User: A loop glutamate of 3,4-dihydroxy-2-butanone 4-phosphate synthase from Clostridium botulinum sits among this nanobody's side chains. How do the proteins meet?

Target: MNESLLTQFGNSLTRVEKALENLKNGKGVLLVDDENRENEGDLIFPAETITVPQMAMLIRECSGIVCLCLTDEKVKKLGLTQMVSNNTCTYETAFTISIEAKEGVTTGVSAADRVTTILTAVKDDCKPEDLCHPGHVFPLRARAGGVLTRPGHTEGTVDLMRLAGYNPAGILCELTNPDGTMARLPQIINFAKKHNLTILSIEDIIKYKEIVT

Starting nanobody: AVQLQASGGGFVQPGGSLRLSCAASGFTSSINGMGWFRQAPGKEREFVSAIRWENGLTYYADSVKGRFTISRDNSKNTVYLQMNSLRAEDTATYYCAATKSKALGTGRPSTFDYWGQGTQVTVSS

Advisor: Every structure and outcome here is computed, and none is measured. With each chain numbered sequentially, that glutamate is target Glu48. From the binder's CDR2 loop, Arg52 forms a salt bridge with it, Arg52 and Asn55 hydrogen-bond to its backbone, Tyr59 bonds to its side chain, and Leu57 lies against it. Binder framework residues Tyr60 and Lys65 meet target Asp124. In CDR3, Lys102 rests on target Asn25, and Ala103 on target Gly165 and Tyr166.

User: What do K102L and L104F do in CDR3?

Advisor: They give a better predicted binder, which becomes the parent for further mutations. Leu102 keeps target Asn25 and adds Thr49 and Tyr166. Leu104 only grazes the target, and Phe104 makes no lasting contact. This design alone cannot separate their effects.

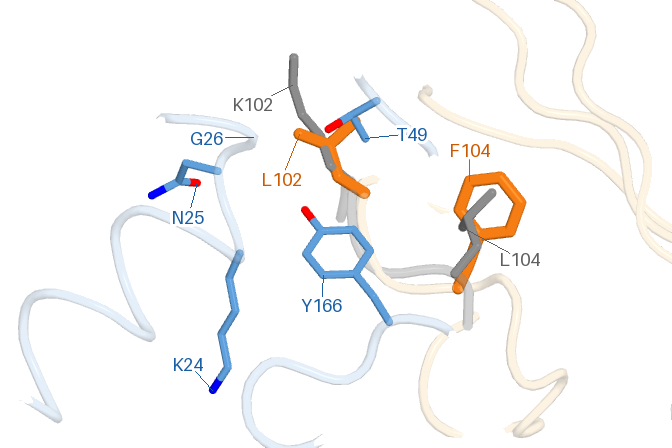
K102L and L104F near target Asn25, Thr49 and Tyr166, with old side chains gray, new ones orange and target residues blue. The close-ups each come from a single predicted structure, whose polar contacts are dashed; the description keeps to bonds found in a majority of the models.

User: And adding T58R with A103M?

Advisor: The pair is predicted to be harmless but no help, so the parent stays. Binder position 58 skims the target either way. Met103 adds target Lys24, and new hydrogen bonds form elsewhere, without evident benefit.

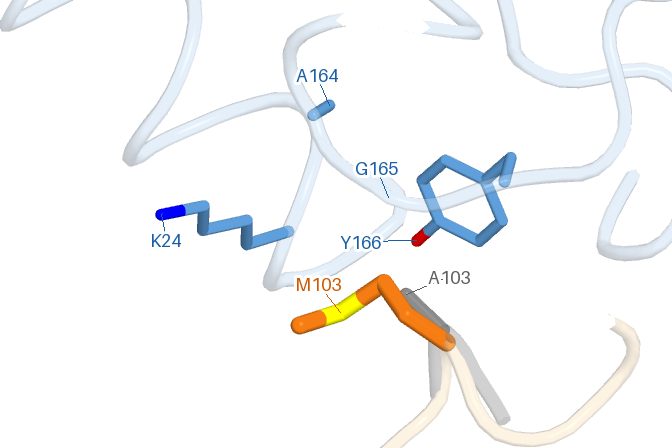
A103M beside target Lys24, Gly165 and Tyr166.

User: What about R52T with T58Y, in CDR2?

Advisor: This design is a far poorer predicted binder and is dropped. Thr52 loses the arginine's salt bridge, hydrogen bond and packing with target Glu48, while Tyr58 just brushes target Asp124. Removing the glutamate's long, positive partner is the likely cause, though that mutation is not isolated.

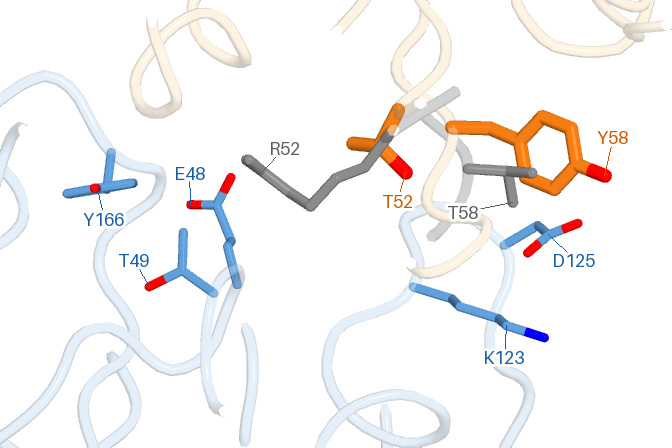
R52T and T58Y with target Glu48, Thr49, Lys123 and Asp125.

User: How do L102A and T106N fare?

Advisor: Together they are predicted to be harmful, and neither is kept. Ala102 gives up target Thr49 but gains a backbone hydrogen bond to target Lys24. Asn106 bonds to target Gly165, backbone to backbone, where threonine only grazes. These bonds may not repay the lost side-chain packing.

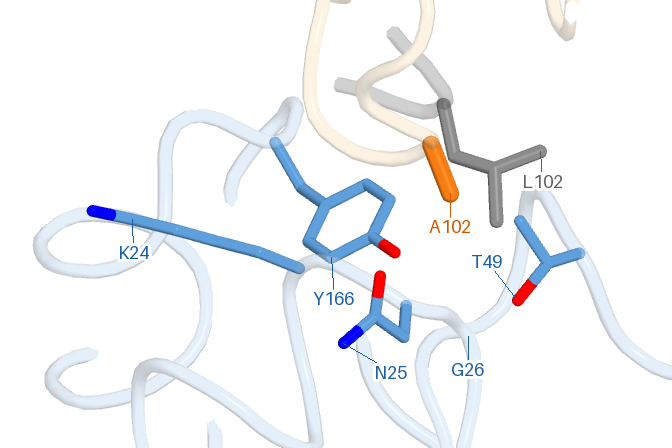
L102A among target Lys24, Asn25, Thr49 and Tyr166.

User: What if L102K restores the lysine?

Advisor: That is predicted to be helpful, and it makes the new parent. Lys102 touches only target Asn25, giving up Thr49 and Tyr166, so contacts do not explain the gain. Only L104F now differs from the start, which credits it with the earlier improvement.

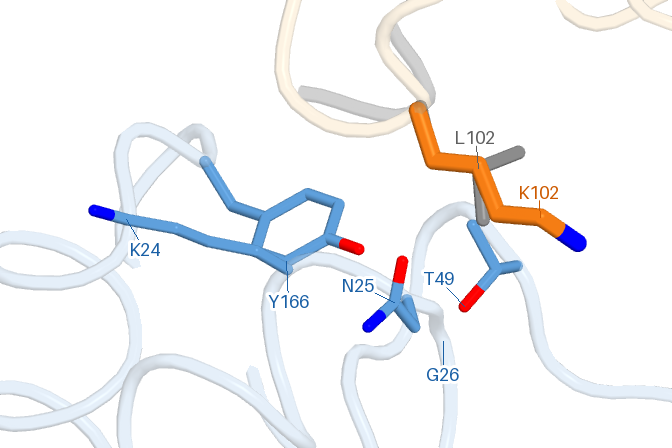
L102K near target Asn25, Thr49 and Tyr166.

User: And A103P, next door?

Advisor: It yields a slightly better predicted binder and is carried forward. Pro103 keeps alanine's contacts with target Gly165 and Tyr166, and adds Lys24 and Ala164. Its ring may fill this spot while stiffening CDR3.

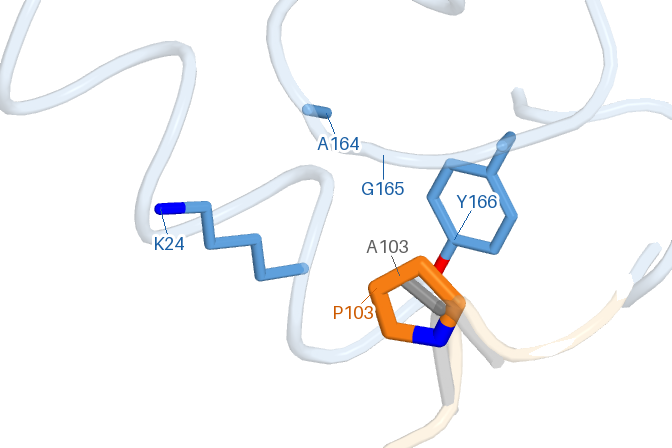
A103P against target Lys24, Ala164, Gly165 and Tyr166.

User: What does K102M do?

Advisor: Predicted binding is about the same, and lysine stays. Met102 holds target Asn25 and trades Tyr166 for Gly26 and Thr49. A long, flexible side chain seems to serve here, charged or not.

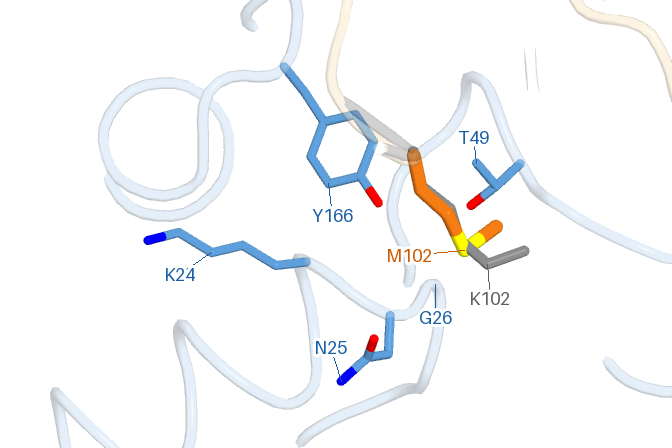
K102M with target Asn25, Gly26 and Thr49.

User: How about K102G with T106N?

Advisor: The result is a poorer predicted binder and is set aside. Lacking a side chain, Gly102 loses target Asn25 and scarcely reaches Tyr166. Asn106 loses even threonine's light contact.

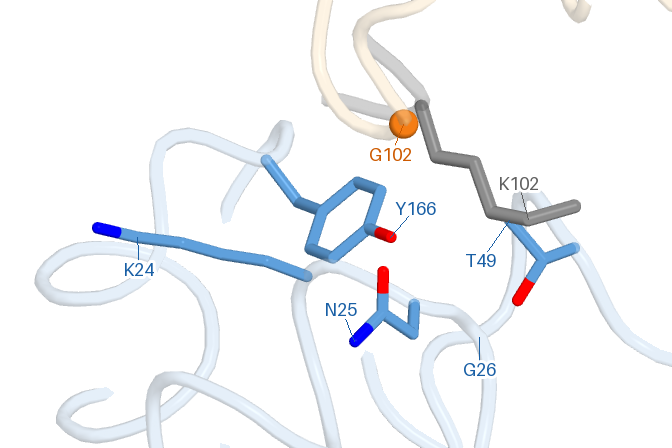
K102G beside target Lys24, Asn25 and Tyr166.

User: And two alanines, K102A and P103A?

Advisor: They are predicted to be very harmful, so the parent stands. Position 102 loses target Asn25, position 103 loses target Ala164, and binder Arg52 stops packing against target Glu48 and Thr49. New hydrogen bonds appear along CDR3, yet trimming this loop may loosen CDR2 too.

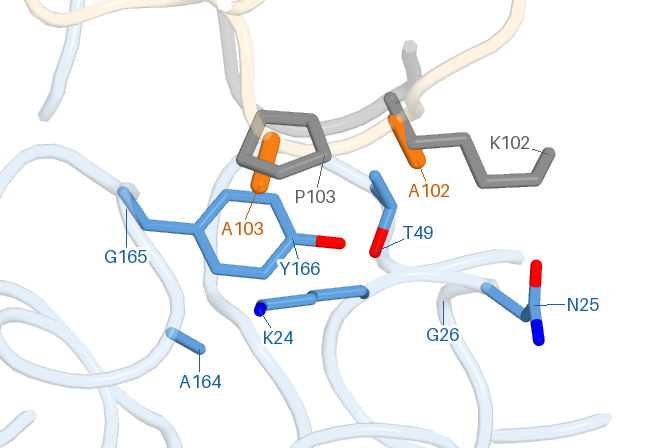
K102A and P103A with target Lys24, Asn25, Ala164 and Tyr166.

User: What if P103A comes with G33A instead?

Advisor: This is a poorer predicted binder, also discarded. Position 33, in CDR1, has no stable target contact either way. Ala103 again loses target Ala164, and binder Arg52 its packing with target Glu48. That fits a useful proline, although G33A could contribute.

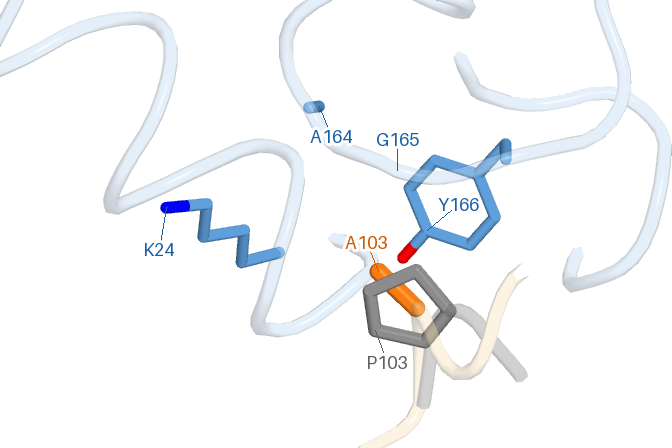
P103A near target Lys24, Ala164, Gly165 and Tyr166.

User: What does T106N do alone?

Advisor: It is predicted to be harmless, with no gain, and is not adopted. Threonine skims target Gly165, Tyr166 and Asn167, and asparagine only Gly165. This points to position 102 in both earlier designs containing T106N.

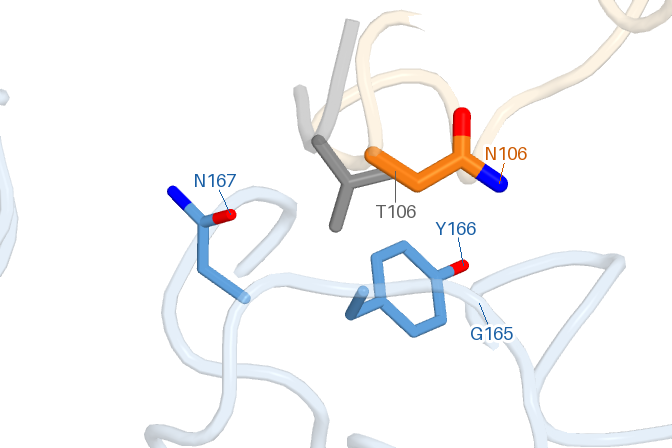
T106N beside target Gly165, Tyr166 and Asn167.

User: And K102A alone?

Advisor: That mutation is predicted to be harmful, so lysine remains. Alanine keeps target Tyr166 but loses Asn25, supporting the idea that length matters here.

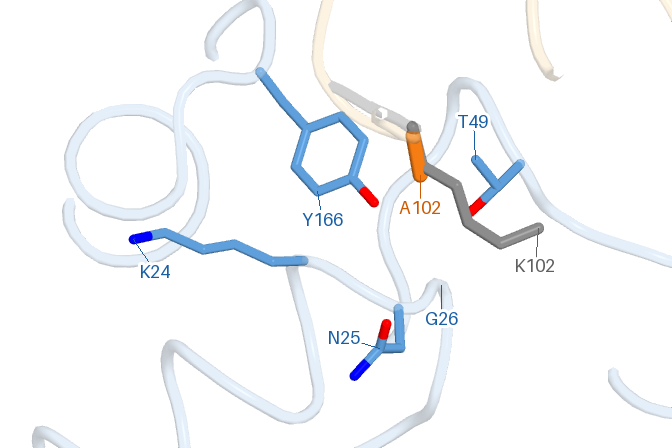
K102A with target Asn25 and Tyr166.

User: Back in CDR2, what about N55Q with Y59E?

Advisor: The design is a far poorer predicted binder and is rejected. It cannot be placed reliably on the target, so its contacts are unknown. Both original residues hydrogen-bond to target Glu48. Glu59 might repel that acid and the longer Gln55 might fit poorly, but their effects cannot be separated.

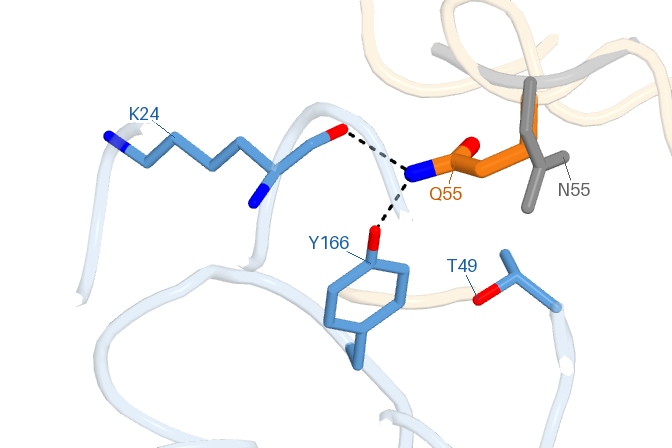
N55Q, with the old binder laid onto the new pose, and target Lys24, Thr49 and Tyr166.

User: How does E54N turn out?

Advisor: It is predicted to be neutral, leaving the parent unchanged. Glu54 hardly meets target Thr51, and Asn54 has no persistent contact, so this charge seems dispensable.

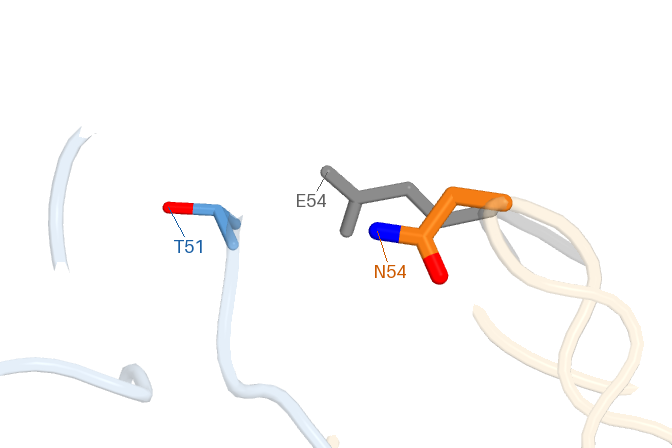
E54N near target Thr51.

User: What happens on reverting with F104L?

Advisor: Leucine makes a poorer predicted binder, so phenylalanine is retained. Both merely brush target Gly165, and leucine also Glu48. Those contacts do not explain the difference; the aromatic ring perhaps supports the shape of CDR3.

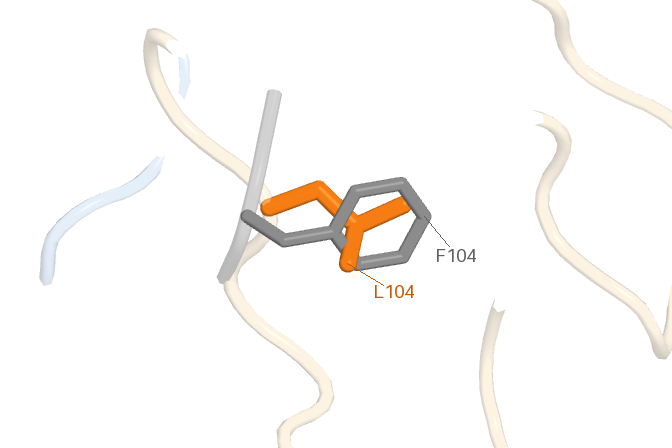
F104L, with no target residue close enough to draw.

User: And L57W?

Advisor: It is predicted to be strongly harmful and is not kept. Tryptophan retains leucine's contacts with target Glu48, Val122 and Lys123, adding Ala47, Leu119 and a hydrogen bond to the Val122 backbone. However, binder Arg52 loses its bond to the backbone of target Glu48, suggesting that the bulky ring disturbs its neighbors.

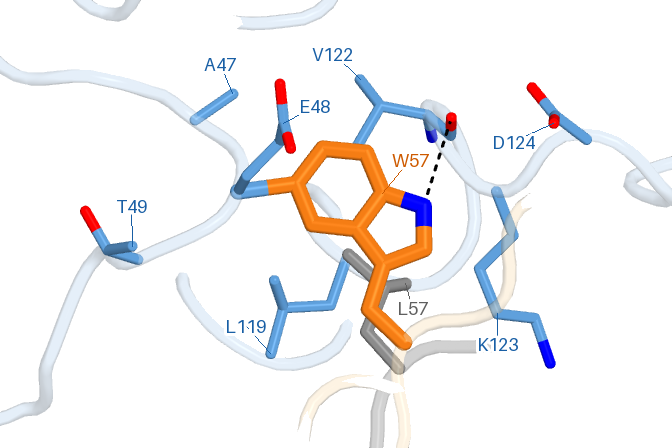
L57W among target Ala47, Glu48, Leu119, Val122 and Lys123.

User: What about Y59R?

Advisor: It gives a poorer predicted binder, and tyrosine stays. Arg59 leaves target Glu48 for a salt bridge with target Asp124 and a hydrogen bond to target Asn167. Tyrosine's hydroxyl and ring against Glu48 appear to be worth more.

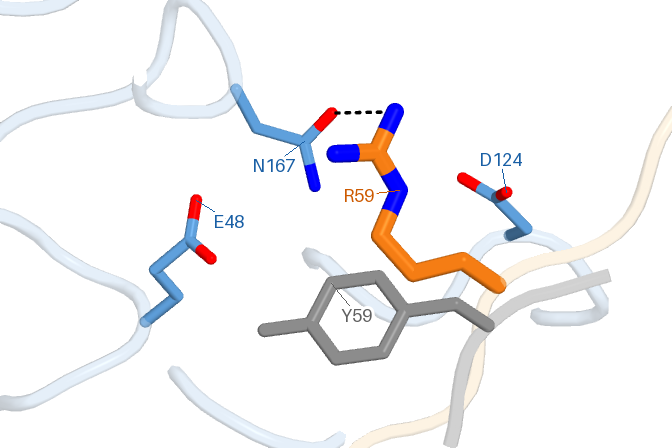
Y59R with target Glu48, Asp124 and Asn167.

User: Which design is best overall, and what does this target want?

Advisor: The parent carrying A103P and L104F is best, a far better predicted binder than the start, with a confidently modelled interface.

Final nanobody: AVQLQASGGGFVQPGGSLRLSCAASGFTSSINGMGWFRQAPGKEREFVSAIRWENGLTYYADSVKGRFTISRDNSKNTVYLQMNSLRAEDTATYYCAATKSKPFGTGRPSTFDYWGQGTQVTVSS

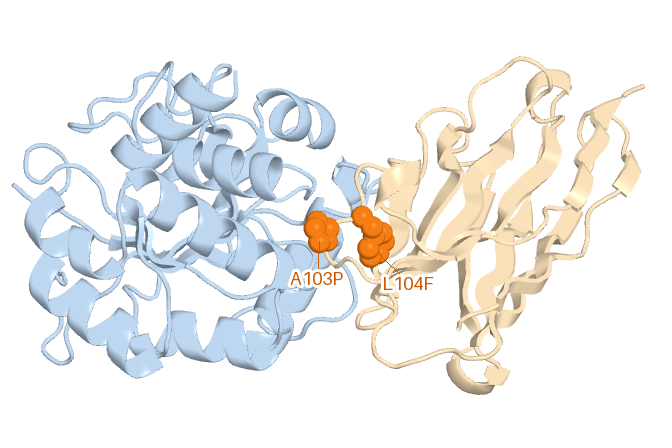
The final complex, target pale blue and binder pale orange, with A103P and L104F as orange spheres.

The predictions favor keeping CDR2 fitted around target Glu48, with positive Arg52, hydrogen-bonding Asn55 and Tyr59, and a modest hydrophobic side chain, leucine, at 57. Binder Tyr60 and Lys65 hold target Asp124, though neither is varied. In CDR3, the predictions favor long, flexible lysine or methionine at 102 against target Asn25, proline by a small margin at 103, and phenylalanine at 104 despite its scant contact.

Binder positions 54 and 106 tolerate asparagine. The changes to avoid are tiny side chains at 102, tryptophan at 57, and mutations that sacrifice bonds to target Glu48, even when they add contacts elsewhere.